User: An arginine sits on a strand in the middle of this site, on an HMA domain-containing protein from Clostridia.

The target: MNVTKFSVENLNSSSDIESMRGAVQSLDGVHAVRVDNVSNTITVEYEDNLSTKKISDTINRYKQVRH

The starting antibody Fv: VH: QVQLVQSGAEVKKPGSSVKVSCKASGGRISFAYIGWVRQAPGQGLEWVGSVDFLDGITNYARKFQGRVTITADKSSNIAYMELTSLRFEDTAVYYCAREGDPTVSLSGGYIARLLGVWGQGTTVTVSS VL: QSALTQPPSASGSPGQSVTISCTGTYNDIGGYNGVSWYQQHAGKVPKLMIFEFSKRPSGVPDRFSGSKSGNTASLTVSGLQAEDEADYYCSSYDSSLNNFVFGGGTKLTVL

In silico complex, binder last:
């Protein structure tokens, strides 16, 4: 079980955030998704067999991952 | 089920320090925020600050910067709030709280900084 | 500093509806989608009732509802019951303070 915090572009409270959270949550092996629109971060708890690249690619469909 | 259990009441003199503990159990503790909120007698709720258990990053209300230190010990699941240079007006009940959205446990996703689970409170009395 | 303004008190009879307002600025309620409402009975710890302006945590009755218009968030308690008598606090992030703030609280009395 891994936990990774992704920094993203400014998160606005919008349907985009809900759609992005849902897409990440639906990835096979994702257990939890924390969206923090104060620090502009998304924290994901996921199984060892899911790559951070797949998670970040999913996030990037909605908001640009920084760094 | 998530629970927060705080350390016992403290009586302190002006100019001294207090350190309140908050032990978390249950739920997804690995990346929860623990927030600290105080309430002076007969008064409303006041934000003190928070810590992210994942990486120890803190946020302090401006009023408390320089006097407060909030830490997280992941190995014991305990958060601490230390307040220094105590004044009479620091007399309050100090609550720890964490994000805890019941819909998160059903869906696995949540928005941070919701104070859904609260500790029982720790009374700090500053008196000569 | 930026404070969220709530009426100090509100009242209603059993079965009626009461609305509690929480007025801020574009630095908090107007610009942040995270207003939450907390209920606190006398001598008890606060309880989260509403988040993201209008969403209810599991276990909160649907007679508690929330809304937002501009810089004002509102909590409506319909079908008032004696157990609804409590203090109610709104909370939002305030970008000018880079921190969270609470409203001053509203004492709801059920007549």
């Amino acid at each position: 079980m891994n936990v990774t915090k992704f920094s993203v572009e400014n998160l606005n409270s919008s349907s985009d955030i809900e759609s992005m959270r849902g897409a990440v949550q639906s990835l096979d092996g994702v257990h939890a998704v924390r969206v923090d629109n104060v620090s502009n971060t998304i924290t994901v708890e996921y199984e060892d067999n899911l790559s951070t690249k797949k998670i970040s690619d999913t996030i990037n469909r909605y908001k640009q991952v920084r760094h | 089920q998530v629970q927060l259990v705080q350390s016992g009441a403290e009586v302190k003199k002006p100019g001294s320090s207090v350190k309140v503990s908050c032990k978390a159990s249950g739920g997804r503790i690995s990346f929860a925020y623990i927030g600290w909120v105080r309430q002076a007698p007969g008064q409303g709720l006041e934000w003190v600050g928070s810590v992210d258990f994942l990486d120890g990053i803190t946020n302090y209300a401006r009023k408390f910067q320089g006097r407060v230190t909030i830490t997280a010990d992941k190995s014991s699941n305990i958060a601490y709030m230390e307040l220094t240079s105590l004044r009479f007006e620091d007399t309050a009940v100090y609550y720890c709280a964490r994000e805890g959205d019941p819909t998160v446990s059903l869906s696995g996703g949540y928005i941070a900084r919701l104070l859904g689970v609260w500790g029982q409170g720790t009374t700090v009395t500053v008196s000569s | 500093q930026s404070a969220l303004t709530q009426p100090p008190s509100a009242s209603g009879s059993p079965g009626q509806s009461v609305t509690i307002s929480c007025t801020g600025t574009y630095n908090d309620i107007g610009g942040y989608n995270g207003v939450s409402w907390y209920q606190q009975h006398a001598g008890k710890v606060p309880k989260l009732m509403i988040f993201e302006f209008s969403k209810r945590p599991s276990g909160v009755p649907d007679r508690f509802s929330g809304s937002k218009s501009g810089n004002t968030a509102s909590l409506t308690v319909s079908g008032l019951q004696a157990e609804d008598e409590a203090d109610y606090y709104c909370s939002s992030y305030d970008s000018s303070l880079n921190n969270f703030v609470f409203g001053g609280g509203t004492k709801l009395t059920v007549l």

What meets that arginine?

Advisor: Numbering each chain sequentially, it is target Arg34, met by heavy-chain Phe31, Tyr33, Asp52 and Tyr110. Every structure, gain, loss and tie here is a computational estimate, not a measurement. Each round builds on the incumbent, the best design so far.

User: Heavy-chain Tyr33 in CDR-H1 rests against target Arg34 and hydrogen-bonds to Asp36; Gly108 in CDR-H3 has no stable contact. Is Tyr33Phe/Gly108Arg a gain or a loss?

Advisor: A predicted loss. Phe33 keeps only target Arg34, Arg108 grazes Gln25 and Val33, and light-chain Lys55 loses its salt bridge to target Glu18. Removing the hydroxyl that bonds to Asp36 may contribute.

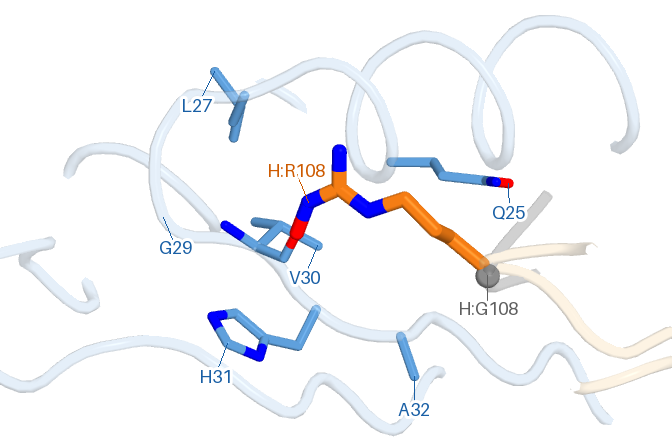
Heavy-chain Gly108Arg, old residue gray and new orange, with target Gln25, His31 and Ala32 in blue. In every panel, a dashed line is a polar contact in that particular model; the text counts only contacts that most of the models share.

User: Heavy-chain Phe31 contacts target Val3, Ala32, Arg34 and Thr43; Tyr110 in CDR-H3 leans on Arg34. Does Phe31Tyr/Tyr110Arg outperform the incumbent?

Advisor: No, it is predicted to underperform. No reliable pose emerges, so contacts cannot explain why.

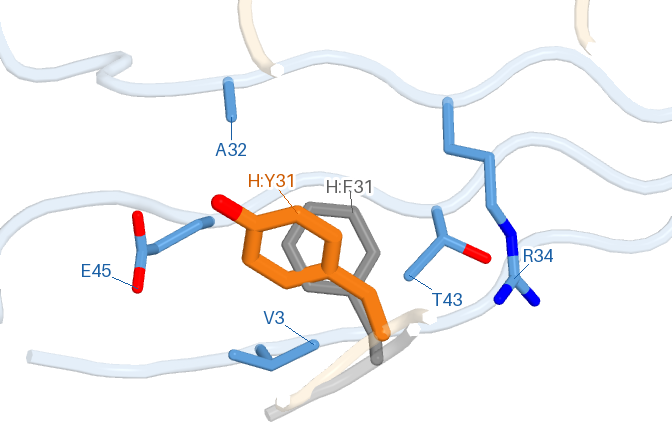
Heavy-chain Phe31Tyr with target Val3, Ala32, Arg34 and Thr43.

User: Heavy-chain Ser107 has no lasting contact, Tyr110 meets target Arg34, and light-chain Tyr93 meets target Val38. Does heavy-chain Ser107Asp/Tyr110Trp with light-chain Tyr93Arg improve binding?

Advisor: No, predicted binding is on a par. Asp107 stays free, Trp110 brushes target Arg21 and Val35, and Arg93 hydrogen-bonds to target Asn37's backbone, perhaps offsetting lost packing.

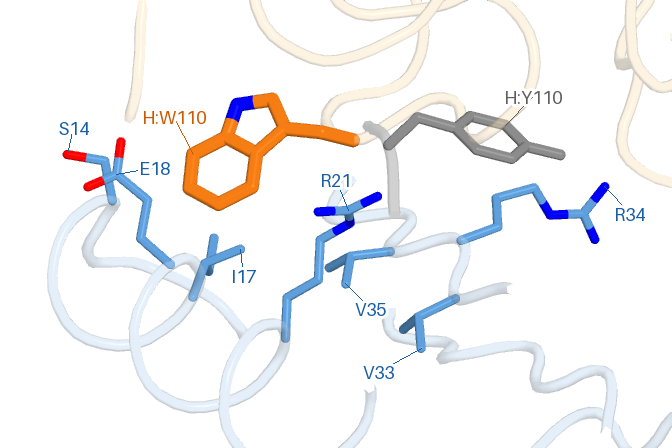
Heavy-chain Tyr110Trp with target Arg21, Arg34 and Val35.

User: Heavy-chain Tyr33 holds target Arg34 and Asp36, Leu54 in CDR-H2 covers target Val3 and Lys5, and Gly108 is free. Does Tyr33Arg/Leu54Phe/Gly108Ser bind better?

Advisor: No, it is expected to bind worse. Phe54 keeps leucine's partners and Ser108 skims the target, but Arg33 hardly reaches Arg34 or Asp36. A positive charge beside Arg34 may be unwelcome.

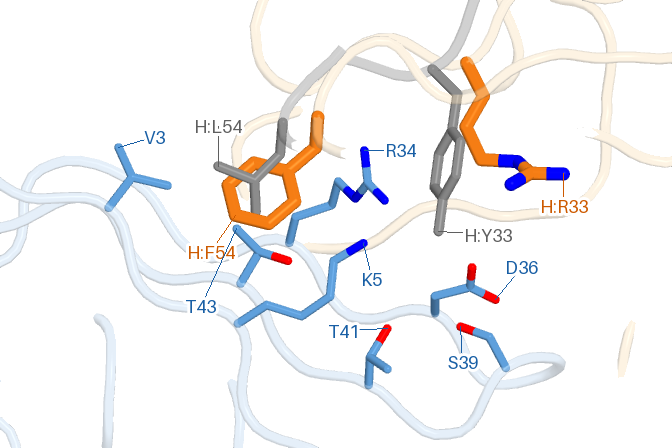
Heavy-chain Tyr33Arg/Leu54Phe with target Val3, Lys5, Arg34 and Asp36.

User: Heavy-chain Asp52 salt-bridges target Lys5 and Arg34, Gly109 grazes target Arg21, and light-chain Asn33 holds nothing steadily. Any benefit from heavy-chain Asp52Asn/Gly109Tyr with light-chain Asn33Phe?

Advisor: None; it is a large predicted liability, without a dependable pose. Neutralizing an acid between two positive charges is a plausible cause, though not isolated.

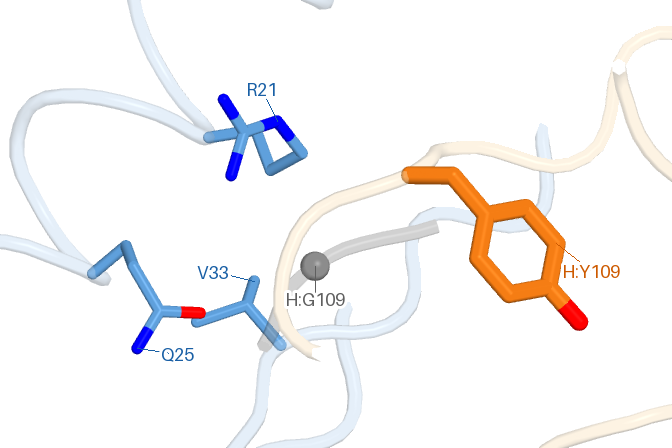
Heavy-chain Gly109Tyr with target Arg21, Gln25 and Val33.

User: Is heavy-chain Gly108Ala alone, at that unengaged glycine, a gain or a loss?

Advisor: Seemingly neither; a computed wash. The added methyl only brushes target Arg21 and Gln25, probably burying little.

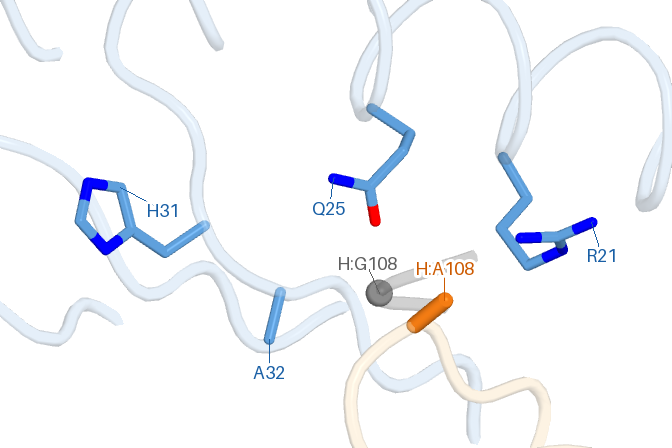
Heavy-chain Gly108Ala with target Arg21 and Gln25.

User: Does the bulkier heavy-chain Gly108Leu outperform the incumbent?

Advisor: No, they are predicted to perform alike. Leucine merely grazes target Val33, apparently finding no pocket.

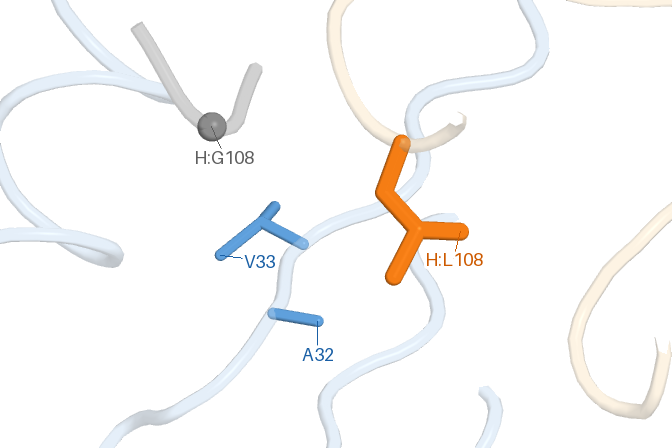
Heavy-chain Gly108Leu with target Ala32 and Val33, the old binder overlaid on the new pose.

User: In CDR-H3, heavy-chain Glu99 has no stable target partner, while Tyr110 lies against target Arg34. Does Glu99Ile/Tyr110Arg improve binding?

Advisor: Yes, predicted binding improves, making this the incumbent. Ile99 stays off the target, Arg110 lies against target Ile17, Val35 and Asn37, and heavy-chain Ile111 gains a backbone-to-backbone hydrogen bond with Val35. The loop may settle better along the strand, though neither substitution can claim sole credit.

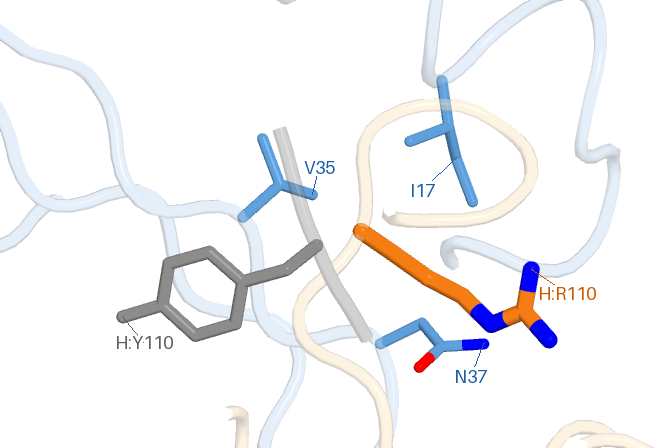
Heavy-chain Tyr110Arg with target Ile17, Val35 and Asn37, the old binder overlaid on the new pose.

User: Heavy-chain Arg28 now salt-bridges target Glu45, Gly108 skims the target helix, and Ile111 rests on target Arg34 and Asp36. Does Arg28Pro/Gly108Ser/Ile111Ser bind better?

Advisor: No, modelled binding is far worse. Pro28 loses contact, Ser108 grazes target Glu18, and Ser111 bonds to target Val35's backbone without isoleucine's packing. The missing bridge and packing probably both matter.

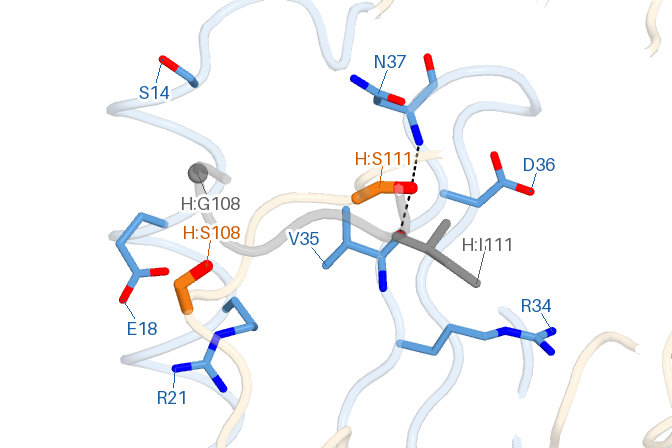
Heavy-chain Gly108Ser/Ile111Ser with target Glu18, Arg34, Val35 and Asp36.

User: Heavy-chain Tyr33 holds target Arg34 and Asp36; Arg110 meets target Ile17, Val35 and Asn37. Any benefit from Tyr33Arg/Arg110Phe?

Advisor: None; a large predicted liability. The pose is too uncertain to interpret, but replacing Tyr33 again accompanies a loss.

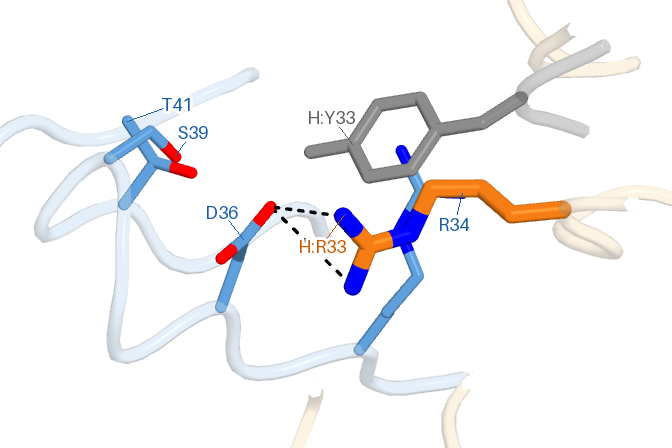
Heavy-chain Tyr33Arg with target Arg34 and Asp36.

User: Heavy-chain Asp55 in CDR-H2 salt-bridges target Lys5. Is Asp55Tyr a gain or a loss?

Advisor: A large predicted loss, with no trustworthy pose. This lone substitution suggests that Lys5 needs its acidic partner, or that a ring cannot fit.

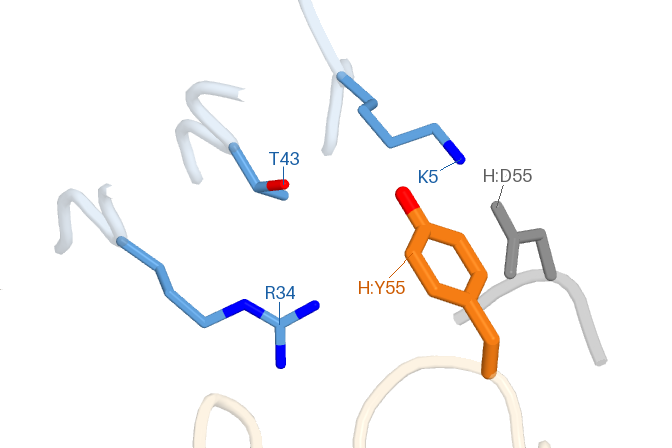
Heavy-chain Asp55Tyr with target Lys5, Arg34 and Thr43.

User: Heavy-chain Ser30 grazes target Val3 and Glu45, Phe31 covers the strands around target Ala32 and Thr43, and Gly108 skims the helix. Does Ser30Arg/Phe31Met/Gly108Asp outperform the incumbent?

Advisor: Yes, it outperforms in the predictions and takes over. Arg30 hydrogen-bonds to target Met1's backbone and touches Val3. Met31 also reaches Val3, keeping the backbone bond to target Arg34. Asp108 meets target Ser14 and bonds backbone-to-backbone with Glu18. Methionine's flexibility and the firmer helix contact may both help.

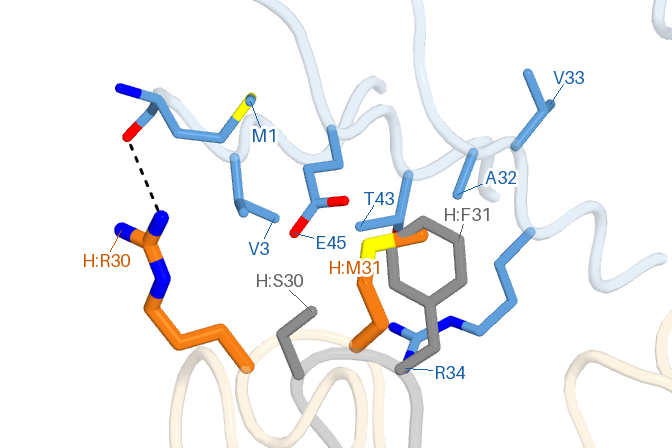
Heavy-chain Ser30Arg/Phe31Met with target Met1, Val3, Ala32 and Arg34.

User: Light-chain Tyr32 in CDR-L1 rests on target Val38. Does Tyr32Ala improve binding?

Advisor: No, computed binding is on a par, so tyrosine stays. Alanine loses the contact, but heavy-chain Arg113 picks up Val38, possibly compensating.

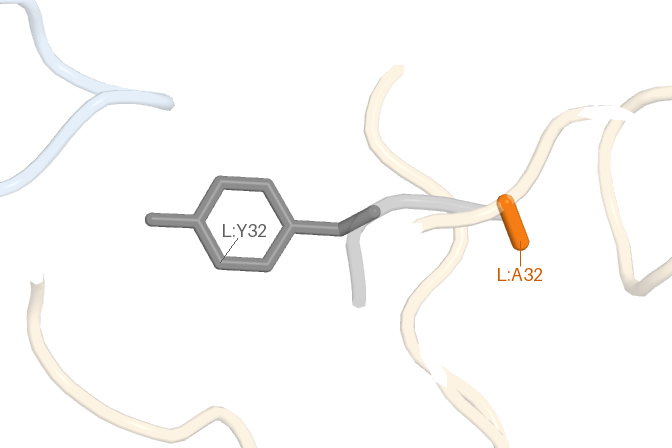
Light-chain Tyr32Ala, the old binder overlaid on the new pose, with no target residue near enough to draw.

User: Heavy-chain Leu54 covers target Val3 and Lys5; Ile57 just reaches Lys5. Does Leu54Ser/Ile57Val bind better?

Advisor: Yes, predicted binding goes up, and both carry forward. The smaller residues touch the target only lightly, while heavy-chain Asp55 gains packing against target Lys5, and heavy-chain Met31 against target Val44. Less bulk may let neighbours settle closer.

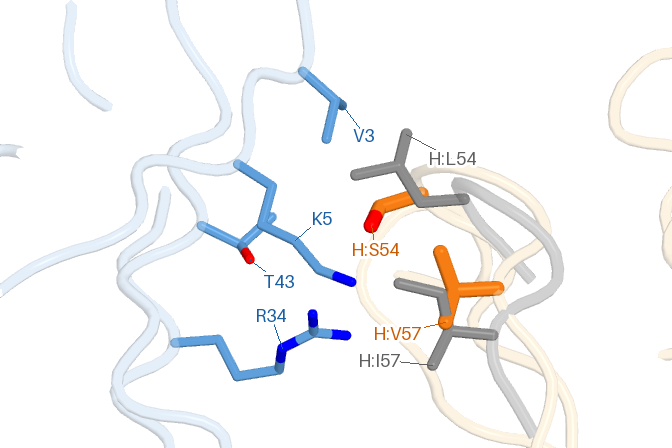
Heavy-chain Leu54Ser/Ile57Val with target Val3, Lys5, Arg34 and Thr43.

User: Heavy-chain Arg113 in CDR-H3 salt-bridges target Asp36. Any benefit from Arg113Lys?

Advisor: Yes, a predicted benefit, giving a new incumbent. Lysine keeps the bridge and lies against target Val38. Arginine reaches Val38 in some variants too, so the advantage may lie in lysine's slimmer tip.

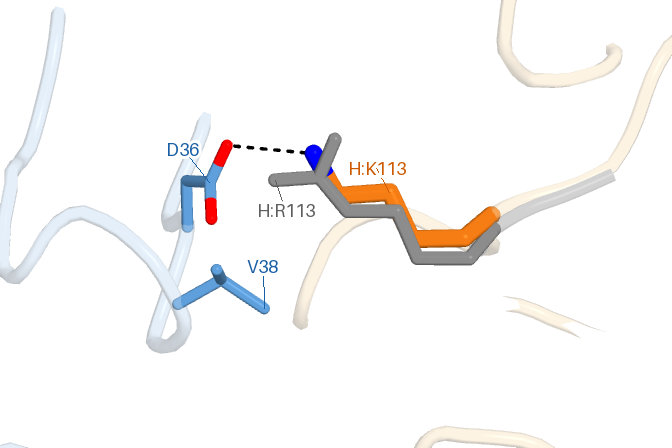
Heavy-chain Arg113Lys with target Asp36 and Val38.

User: Heavy-chain Ser54 skims the strands around target Lys5; Arg110 now only brushes target Ser14, Ile17, Val35 and Asn37. Is Ser54Asn/Arg110Phe a gain or a loss?

Advisor: A large computed loss. Asn54 meets target Val3, and Phe110 nestles against target Leu11, Ile17, Val35 and Asn37. However, heavy-chain Asp108 loses its hydrogen bond to target Ser14 and its packing against Ile17, which may outweigh those additions.

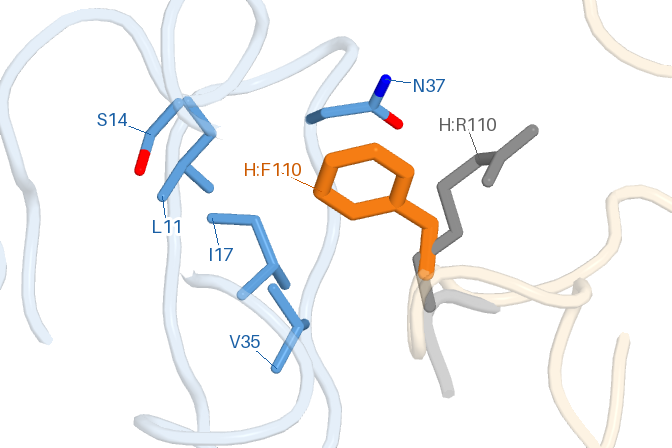
Heavy-chain Arg110Phe with target Leu11, Ile17, Val35 and Asn37.

User: Heavy-chain Val57 grazes target Lys5, and Gly109 grazes target Arg21. Does Val57Phe/Gly109Thr outperform the incumbent?

Advisor: No, it is predicted to underperform. Both make only glancing contacts, and heavy-chain Asp108 lets go of target Ser14 and Ile17. The loop may need glycine's flexibility.

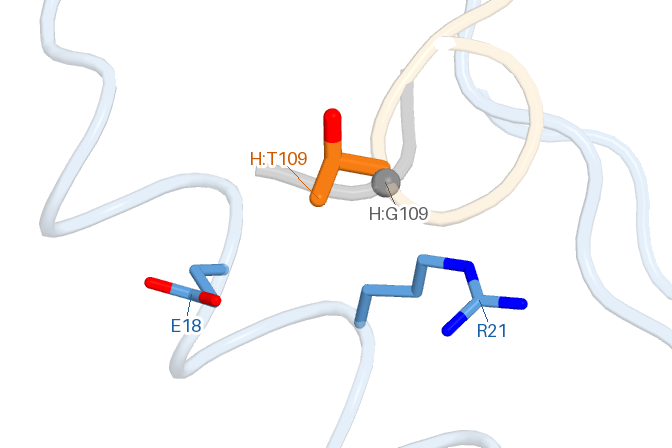
Heavy-chain Gly109Thr with target Glu18 and Arg21.

User: Heavy-chain Met31 spans the strands, including target Val3; Lys113 meets target Asp36 and Val38. Does Met31Phe/Lys113Arg improve binding?

Advisor: No, predicted binding declines sharply. Arg113 keeps both partners, but Phe31 misses Val3, and heavy-chain Arg28 loses packing against target His31. Undoing the lysine gain probably explains part, and methionine's reach may matter too.

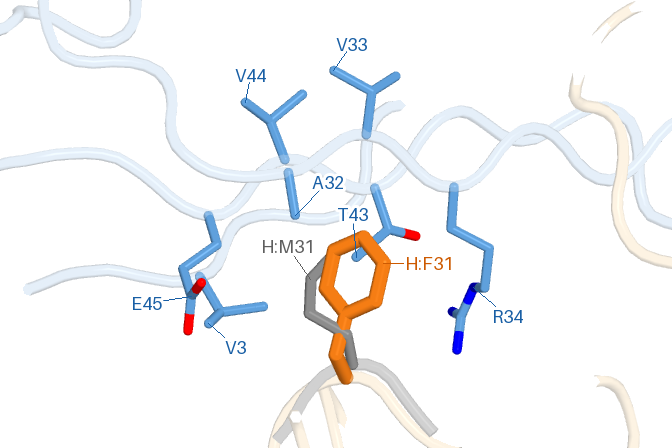
Heavy-chain Met31Phe with target Val3, Ala32, Arg34 and Thr43.

User: Which design is best overall?

Advisor: The incumbent from the Arg113Lys round: VH: QVQLVQSGAEVKKPGSSVKVSCKASGGRIRMAYIGWVRQAPGQGLEWVGSVDFSDGVTNYARKFQGRVTITADKSSNIAYMELTSLRFEDTAVYYCARIGDPTVSLSDGRIAKLLGVWGQGTTVTVSS VL: QSALTQPPSASGSPGQSVTISCTGTYNDIGGYNGVSWYQQHAGKVPKLMIFEFSKRPSGVPDRFSGSKSGNTASLTVSGLQAEDEADYYCSSYDSSLNNFVFGGGTKLTVL

It carries heavy-chain Ser30Arg/Phe31Met/Leu54Ser/Ile57Val/Glu99Ile/Gly108Asp/Tyr110Arg/Arg113Lys. Its interface is confidently modelled, and its predicted binding is far better than the start's.

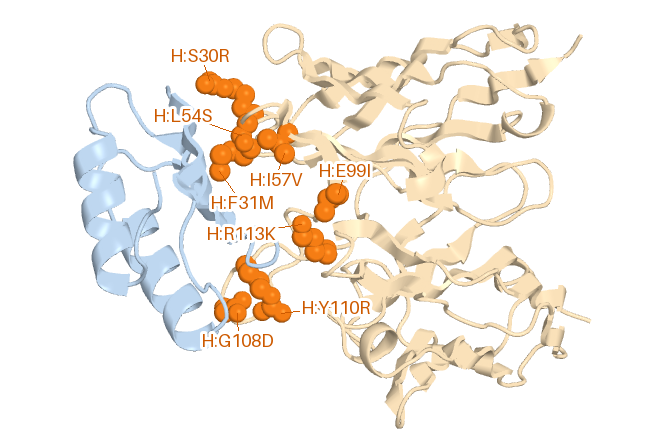
The final complex, target pale blue and binder pale orange, with side chains changed from the start as orange spheres.

User: What does this target want from a binder?

Advisor: The predictions favor matched charges across the strands: heavy-chain Asp52 and Asp55 at target Lys5, with Asp52 also at Arg34; heavy-chain Lys113 at target Asp36; and heavy-chain Arg28 at target Glu45. Around these, they favor flexible, hydrophobic heavy-chain Met31, Tyr33 with its hydroxyl on target Asp36, and Ile111 paired with target Val35's backbone. Heavy-chain Asp108 at the helix, Arg110 nearby and small residues at 54 and 57 also fare well, though only in combined substitutions.

They disfavor removing the CDR-H2 acids, replacing heavy-chain Tyr33, enlarging Gly109 or placing phenylalanine at 110. Of those warnings, only the one for Asp55 rests on a lone substitution.